Target, an RNA-binding protein from Gammaproteobacteria (possibly just one domain of it): MVIMLFNVPADASVDELRDFLAGHGMSDASDLELVPGDGSQPAATFRLPVSASVAETVAEHLKGKVWREHVLGAQALLMTSH

Starting antibody Fv: VH: QVQLQQSGPGLVKPSQTLSLTCTVAGGSVSSRNVYWSWIRQPAGKGLEWIGRIFYSGSTNYNPSLKSRVTISVDTSKNQFSLRLSSVTAEDTAVYYCARGSRPTTVSPKKMDVWGKGTTVTVSS VL: AIRMTQSPSSLSASVGDRVTITCQASQDLGVDLNWYQQKPGKAPKLLIYVAETLQTGVPSRFSGSGFGTDFTFTISSLQPEDIATYYCQQDNIHSATFGQGTKLEIK

Co-folded model of the target and the binder:
């Protein structure tokens, strides 16, 4: 399952994201990707090898967490095959 | 595919240093996506994690043992090792080495490969 | 240090019974919890990782669930070969900690 974080620090690194996720019980997160966009709302994505219901619980757990003074949003994404 | 082959003495005298070695077969001790662990189990008791080491030499140790534990890697021999100093009878146990995976696209964190164990007795 | 408490410490059950073991952590683990099986005289074997995901080759009668501090391990229909001690384990960036174990016997 893929989870998206919103409002991440604009200058965050993949290593900082990995450490943040590990500190919140997602040490098995993979495919970490920073999505800077236009810089106004930087985001990130990561994958967990869990069910959709657990991914939604993880997203709810991460909503409102503070990382480097940024209040995070989070959403579990539906995997789409083309 | 990957196997862990344990070696080291089964008898150690009190106050001496216990030294065990684990040889990695069918894989590399230098893999960036894994860590190498030591675990022990006294007879009839539960598992106690001792510590782990990454290919880079970074370590994490069980706080209750940290002052007596050294874990090291020898990349030239494809080995990692445990040293436990100042042993007492309370250190008598079966000692296991194990591989833990770090998160990757295909390799989630887990201890999925174990050595067969080495019985170590601390006795005069 | 994270404390991991399993319940019960031991149990006896009949073949075909549903068996449930719980694991409680002193700190929020998120999903970073694993379950191991250890048969007498053998090294532990990984059954479940990331709270709920079965390791390859593990029978579907084994399952895990939980999040945060409270985790459950279930055998849906106990088989004779399931006699073992079962351990939960947290694994974070600083340490790994095992629960005290649950001995499972067949009546």
């Amino acid at each position: 399952m893929v989870i998206m974080l919103f409002n991440v620090p604009a200058d965050a690194s993949v290593d900082e994201l990995r450490d943040f996720l590990a500190g919140h019980g997602m040490s098995d997160a993979s495919d970490l990707e920073l999505v800077p966009g236009d810089g106004s709302q930087p985001a990130a994505t990561f994958r967990l090898p869990v069910s959709a219901s657990v991914a939604e619980t993880v997203a709810e757990h991460l909503k409102g967490k503070v990382w480097r003074e940024h209040v995070l949003g989070a959403q579990a994404l539906l995997m789409t095959s083309h | 595919q990957v196997q862990l082959q344990q070696s080291g003495p089964g008898l150690v005298k009190p106050s001496q240093t216990l030294s065990l070695t684990c040889t990695v077969a069918g894989g590399s001790v230098s893999s960036r996506n894994v860590y190498w662990s030591w675990i022990r189990q006294p007879a009839g008791k539960g598992l106690e994690w001792i510590g782990r080491i990454f290919y880079s030499g970074s370590t994490n140790y069980n706080p209750s043992l940290k002052s007596r534990v050294t874990i090291s890697v020898d990349t030239s021999k494809n080995q990692f090792s445990l040293r436990l100093s100042s042993v007492t009878a309370e250190d008598t146990a079966v000692y296991y080495c194990a591989r833990g995976s770090r998160p990757t696209t295909v390799s989630p964190k887990k201890m999925d490969v174990w050595g067969k164990g080495t019985t170590v007795t601390v006795s005069s | 240090a994270i404390r991991m408490t399993q319940s019960p410490s031991s149990l006896s059950a009949s073949v075909g019974d549903r068996v449930t073991i719980t694991c409680q952590a002193s700190q929020d683990l998120g999903v970073d919890l694993n379950w191991y099986q250890q048969k007498p005289g053998k090294a532990p074997k990984l059954l479940i990782y990331v709270a709920e995901t079965l390791q390859t080759g593990v029978p579907s009668r084994f399952s895990g669930s939980g999040f945060g501090t409270d985790f459950t391990f279930t055998i849906s229909s106990l088989q004779p070969e399931d006699i073992a001690t079962y351990y939960c384990q947290q694994d974070n960036i600083h340490s790994a900690t095992f629960g005290q174990g649950t001995k499972l016997e067949i009546k």

The site centres on a target loop running from G25 to D31, with helical A22 and H24 just before it. Nearby are L48 on a strand, the P49–S51 loop, and a helical face carrying V54, T57, V58 and H61. Antibody residues take the prefix H: or L: and are numbered sequentially along each chain; unprefixed residues are the target's. All structures and binding changes here come from computer predictions, not measurements.

At the start, L:V31 and L:D32 in CDR-L1 make backbone hydrogen bonds to G25, and L:D32 also bonds to M26 and S27. CDR-L2 reaches P49–S51, framework residue L:F67 rests on the helical face, and CDR-H3 lies along S27–S30.

The first change to the binder is H:P108->L + L:G30->Y, and the predicted outcome is a decline in binding. H:P108 in CDR-H3 only grazes D28 and P49, and L:G30 in CDR-L1 grazes H24 and G25. The variant has no reliable pose. Tyrosine may crowd the target loop, or losing proline may loosen CDR-H3.

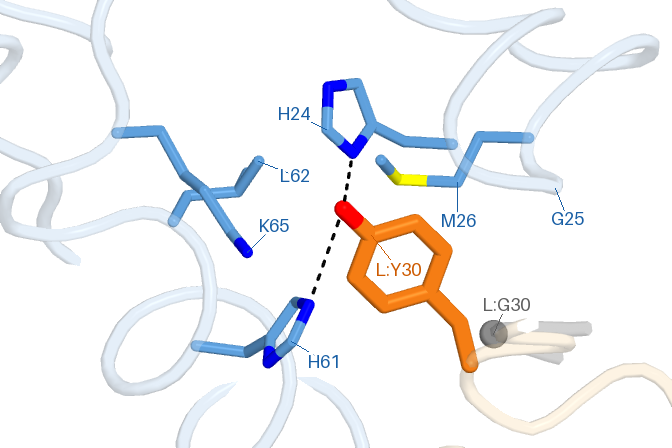
L:G30->Y near H24, G25, M26 and H61, with the old side chain gray, the new one orange and target residues blue. Dashes in these pictures mark polar contacts in a single prediction; the text counts only contacts that most of the models share.

Relative to the parent sequence, still the starting design, L:L29->F makes the predicted interaction weaker. The leucine hardly reaches G25, and with phenylalanine the complex cannot be placed with confidence. Perhaps this side chain mainly supports the shape of CDR-L1.

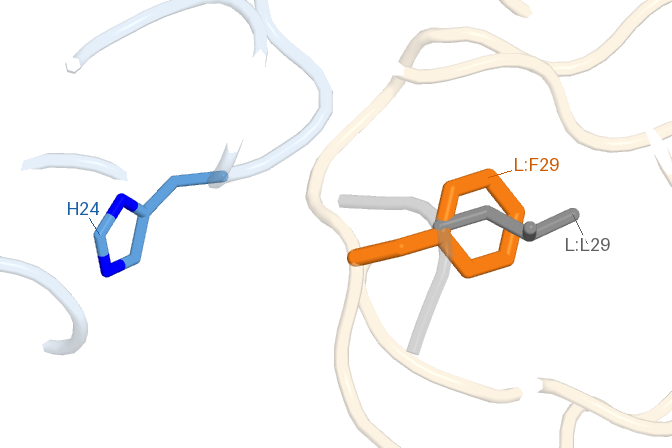
L:L29->F beside H24.

The L:D28->T + L:V50->K variant's engagement with the target is predicted to fade. L:D28 in CDR-L1 skims H61, while L:V50 in CDR-L2 sits against D28 and V50. No dependable pose emerges. Lysine might seem a match for the acidic D28, but it also replaces a compact nonpolar contact, and the two substitutions cannot be judged separately.

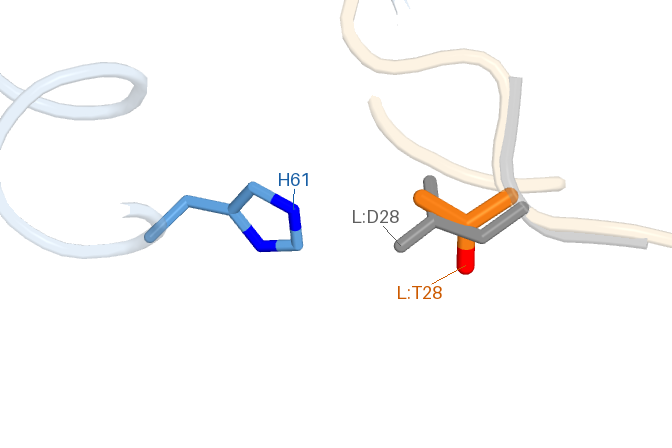
L:D28->T near H61, with the variant laid onto the parent's pose.

With H:T105->G in CDR-H3, the computed outcome is a decline. The threonine lightly touches S30 and D31, and the variant's placement is uncertain. Glycine removes a hydroxyl and adds flexibility, either of which could matter.

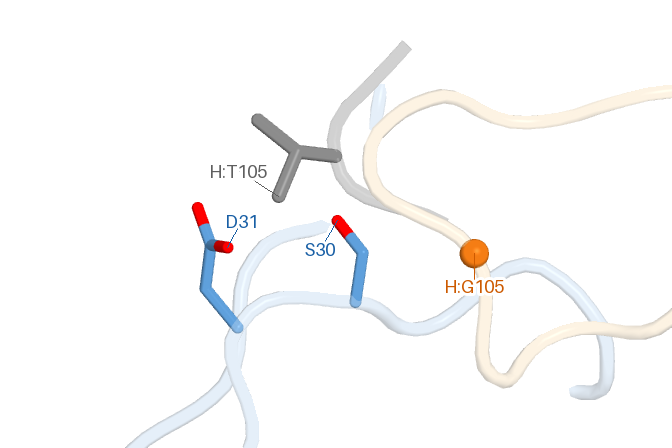
H:T105->G near S30 and D31, superposed on the parent's pose.

Compared with the parent sequence, L:G30->A makes the modelled interaction stronger. Where glycine merely brushed H24 and G25, alanine packs against G25, although H:T104 loses its backbone hydrogen bond to S30. A methyl group plausibly fills a small gap and steadies the loop. This variant becomes the parent sequence.

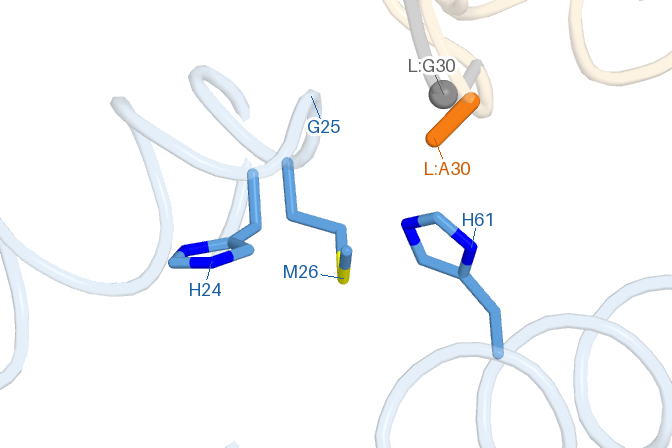
L:G30->A among H24, G25, M26 and H61.

Engagement of the H:T105->V + L:L29->G variant likely falls sharply. In the parent, H:T105 now rests on D31, and L:L29 is still peripheral to G25. The variant yields no trustworthy pose. Valine offers the aspartate no hydrogen bond, and glycine may leave CDR-L1 unsupported.

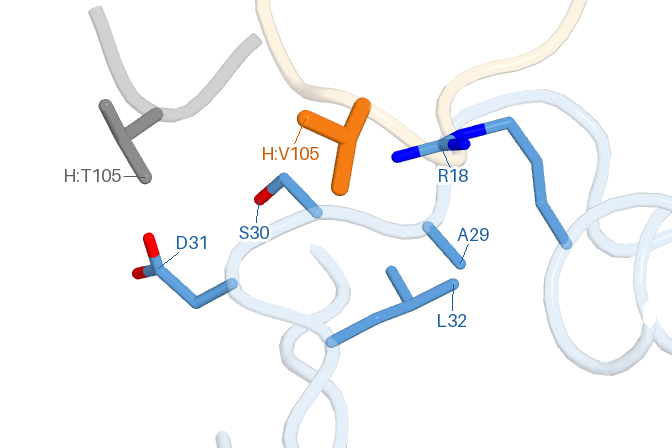
H:T105->V near A29, S30 and D31, overlaid on the parent's pose.

The next change is H:T105->S + L:T53->V, and the predicted outcome is a large improvement. H:S105 hydrogen-bonds to D31, where threonine only packed. In CDR-L2, L:V53 trades a hydrogen bond to the P49 backbone for packing against that proline, a natural partner for a nonpolar side chain.

Elsewhere, H:R102 gains a salt bridge with D28 and contact with S27. L:D32 loses its packing on M26 but also its unfavorable closeness to the like-charged D28. The gain may owe much to this rearrangement, and neither substitution can claim it alone. Both are carried forward.

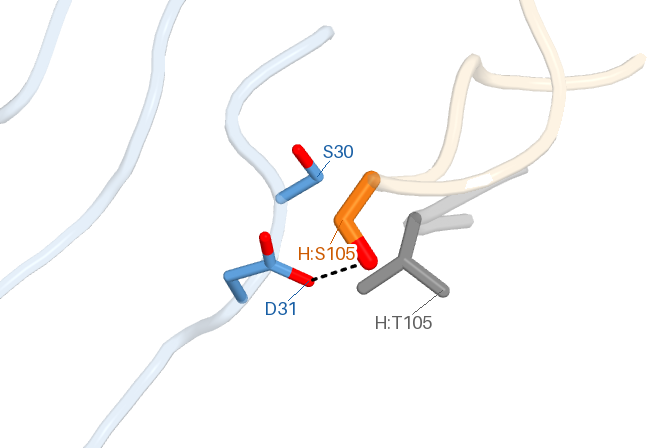
H:T105->S beside S30 and D31.

Relative to the new parent sequence, L:L29->F + L:V31->I makes the predicted interaction much weaker. L:F29 reaches G25 no better than leucine did. L:I31 keeps the backbone bond to G25 and the packing on M26, and adds L48. However, H:R102 loses S27 and D28, and H:S105 loses its bond to D31. Extra bulk in CDR-L1 may shift the Fv at the expense of CDR-H3, and L:L29->F was already unfavorable by itself.

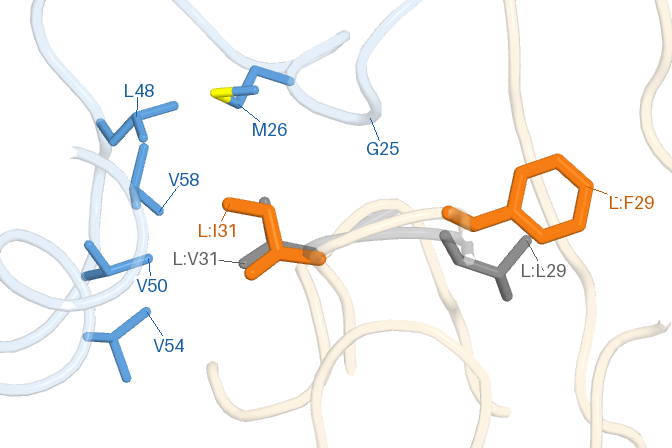
L:V31->I and L:L29->F with G25, M26, L48 and V50.

The L:E52->L + L:N92->F variant's hold on the target is expected to drop steeply. L:E52 in CDR-L2 hydrogen-bonds to both the backbone and side chain of S51 while lying against V50 and V54; L:N92 in CDR-L3 just brushes S27. The new pose is unresolved. Leucine cannot make the glutamate's bonds, though the phenylalanine may contribute too.

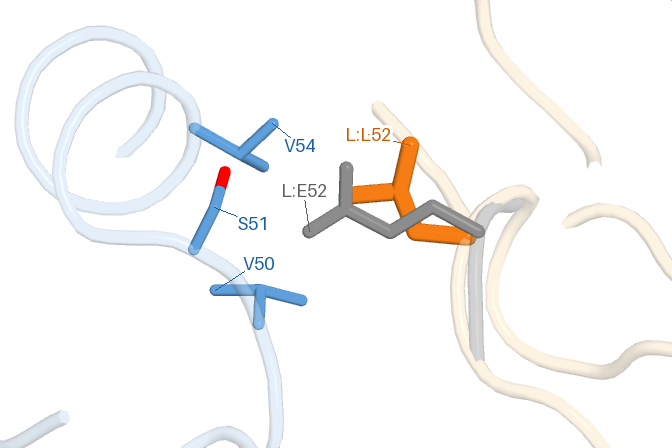
L:E52->L near V50, S51 and V54, laid onto the parent's pose.

Changing the binder by L:Y49->W + L:E52->H brings a large predicted decline. Framework residue L:Y49 has only glancing contact with D28 and P49, and the variant finds no convincing pose. Histidine can hydrogen-bond, but probably cannot mimic a carboxylate at S51. The larger tryptophan is a second suspect.

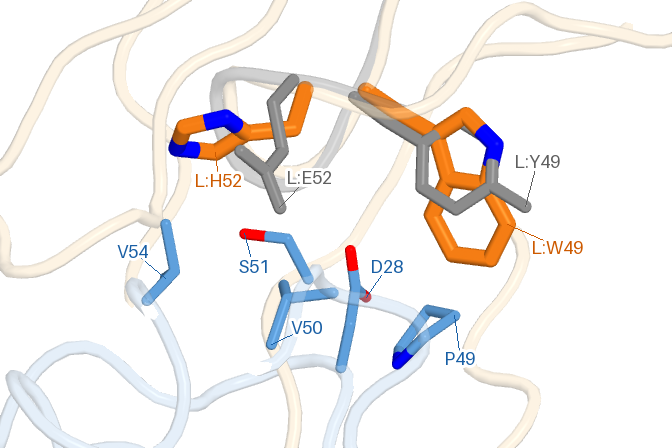
L:E52->H and L:Y49->W near D28, P49 and S51, superposed on the parent's pose.

Against the parent sequence, L:A30->L makes the computed interaction far weaker. Alanine fits against G25, whereas leucine leaves the pose undetermined. The gap that accepts a methyl is probably too shallow for a branched side chain.

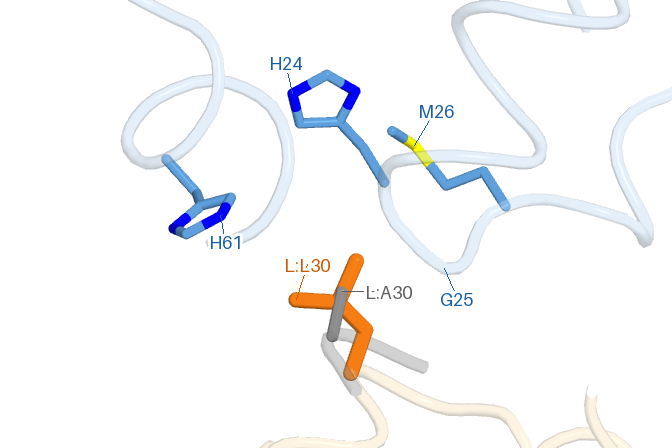
L:A30->L among H24, G25, M26 and H61.

Engagement of the L:A30->E variant likely fades greatly as well. Again, alanine's fit on G25 gives way to an unreliable pose. With both a nonpolar and a charged replacement faring badly, size is the simplest explanation, and it would fit the earlier tyrosine variant too.

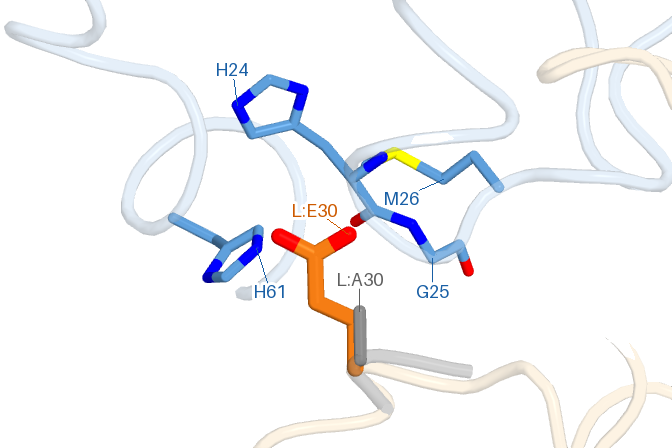
L:A30->E near H24, G25, M26 and H61, overlaid on the parent's pose.

With L:D28->F, the predicted outcome is a decline. Phenylalanine packs against H61, which aspartate hardly touched, while H:R102 loses contact with S27. These contacts do not clearly explain the result, but an added aromatic contact is evidently no guarantee of a gain.

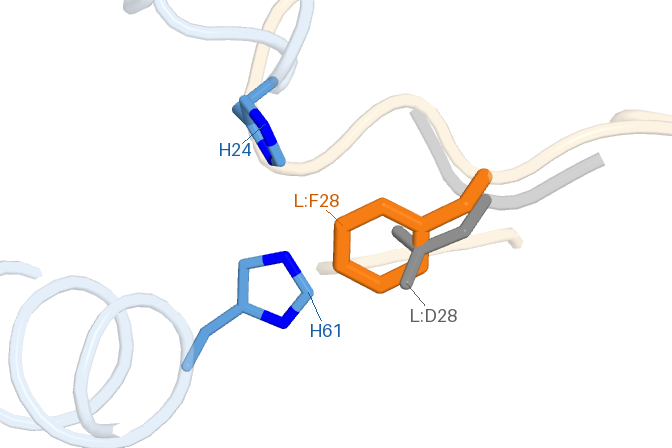
L:D28->F beside H24 and H61.

Relative to the parent sequence, L:E52->F makes the modelled interaction much weaker. No credible pose remains, and the ring cannot reproduce the hydrogen bonds to S51. This time the substitution stands alone, supporting the inference that losing glutamate also hurt the leucine and histidine variants.

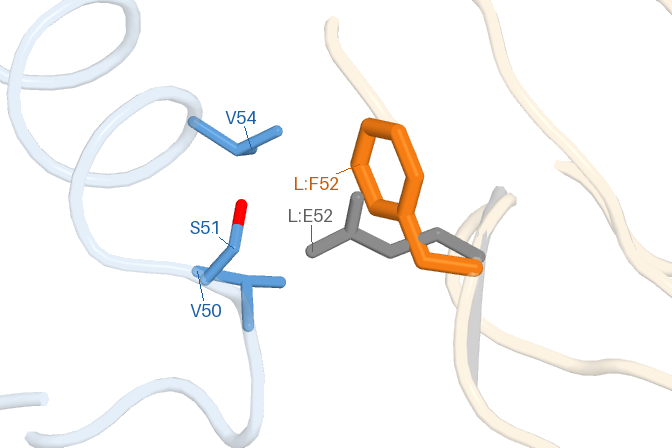
L:E52->F near V50, S51 and V54, laid onto the parent's pose.

The L:A51->L variant's engagement likely intensifies. This CDR-L2 alanine has no consistent target contact, whereas leucine reaches V54, a good hydrophobic match. L:V50 shifts from V50 to P49. The new packing apparently outweighs H:R102 slipping off S27 and L:D32 moving back near D28. This is the new parent sequence.

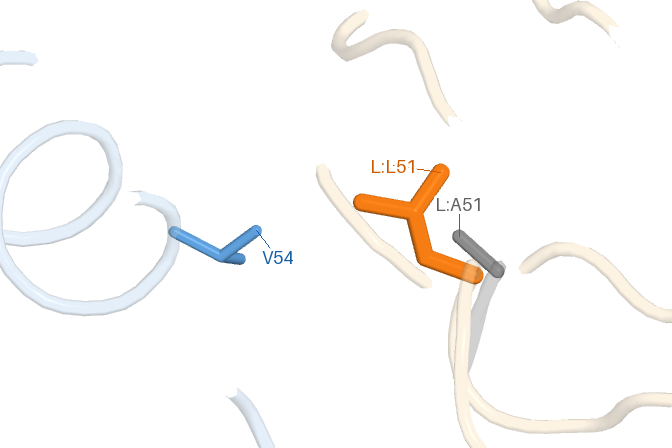
L:A51->L beside V54.

The binder next takes H:P103->L + H:V106->G in CDR-H3, and the predicted outcome is an improvement. H:P103 simply rests on D28; H:L103 keeps that contact, adds P49 and makes a backbone hydrogen bond to D28. Unlike proline, leucine has a backbone NH to offer, which may explain the bond. H:G106 grazes D31, where valine had no lasting contact, and H:R102 regains S27. Their separate contributions are unknown, and both substitutions are kept.

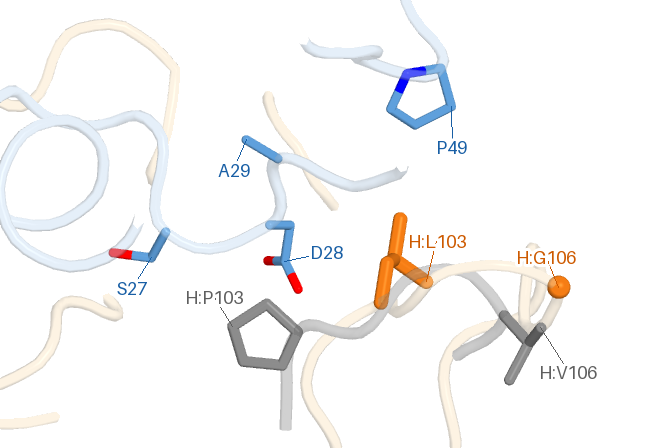
H:P103->L and H:V106->G with S27, D28, A29 and P49.

Compared with this parent sequence, H:S105->I + L:D91->E makes the predicted interaction weaker. H:S105 by now only skims S30 and D31, and isoleucine skims D31 alone. In CDR-L3, L:D91 sits near the like-charged D28, while glutamate instead brushes S27. Despite that apparent relief, H:R102 loses its S27 contact and its D28 salt bridge, a plausible cause of the decline.

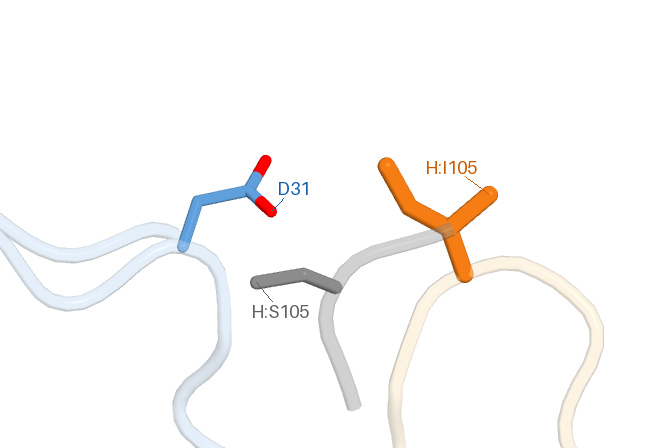
H:S105->I near D31, with the parent laid onto the variant's pose.

The H:L103->R variant's engagement is expected to fade. Leucine's backbone bond to D28 and its packing on D28 and P49 disappear, and the arginine ends up near R18, another positive charge. H:R102 again loses S27 and D28. Adding a cation near an acidic residue seems to help only if it can actually pair with it.

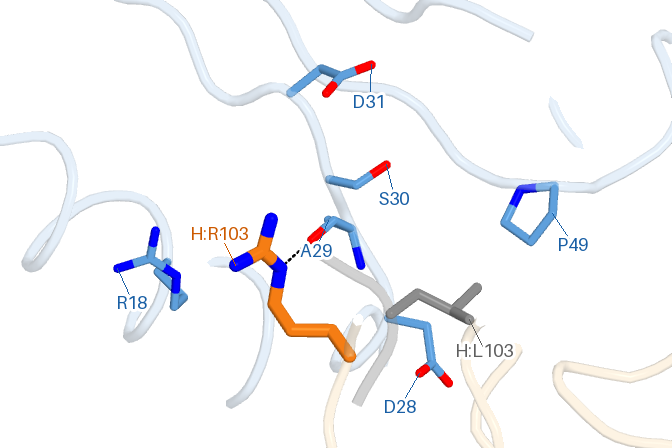
H:L103->R with R18, D28, D31 and P49.

The best design overall carries H:P103->L + H:T105->S + H:V106->G + L:G30->A + L:A51->L + L:T53->V. It has a confidently modelled interface and is predicted to bind far better than the starting Fv.

Its sequence: VH: QVQLQQSGPGLVKPSQTLSLTCTVAGGSVSSRNVYWSWIRQPAGKGLEWIGRIFYSGSTNYNPSLKSRVTISVDTSKNQFSLRLSSVTAEDTAVYYCARGSRLTSGSPKKMDVWGKGTTVTVSS VL: AIRMTQSPSSLSASVGDRVTITCQASQDLAVDLNWYQQKPGKAPKLLIYVLEVLQTGVPSRFSGSGFGTDFTFTISSLQPEDIATYYCQQDNIHSATFGQGTKLEIK

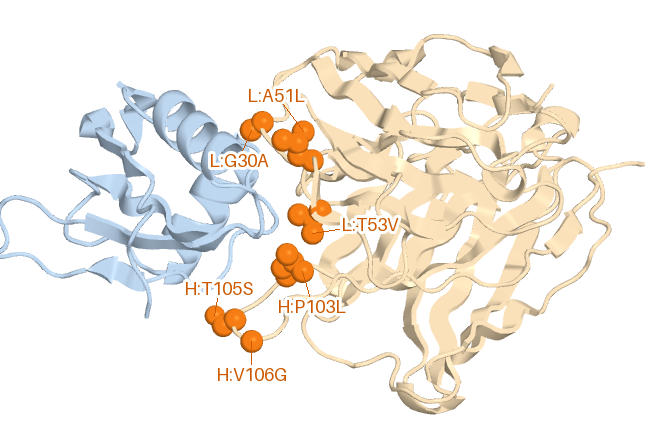
The whole final complex, with the target pale blue, the binder pale orange and side chains that differ from the start as orange spheres.

For this target, the predictions favor a close fit to the G25–S27 backbone, with L:V31 and L:D32 supplying hydrogen bonds and a small alanine at L:30. They favor well-placed positive charge at D28, provided by salt bridges from H:R102 and H:K110, although L:D32 and L:D91 remain nearby as like charges. S51 is best served by the carboxylate of L:E52.

Around those polar anchors, the favored side chains are nonpolar: L:L51 on V54; L:V50, L:V53 and H:L103 on P49; L:F67 on T57, V58 and H61; and L:I93 on A22. Serine at H:105 and glycine at H:106 belong to the best design, but neither was tested alone.

The predictions argue against bulky residues at L:30, phenylalanine at L:28 or L:29, replacing L:E52, and arginine at H:103. They also discourage gaining a local contact at the cost of the H:R102 salt bridge to D28.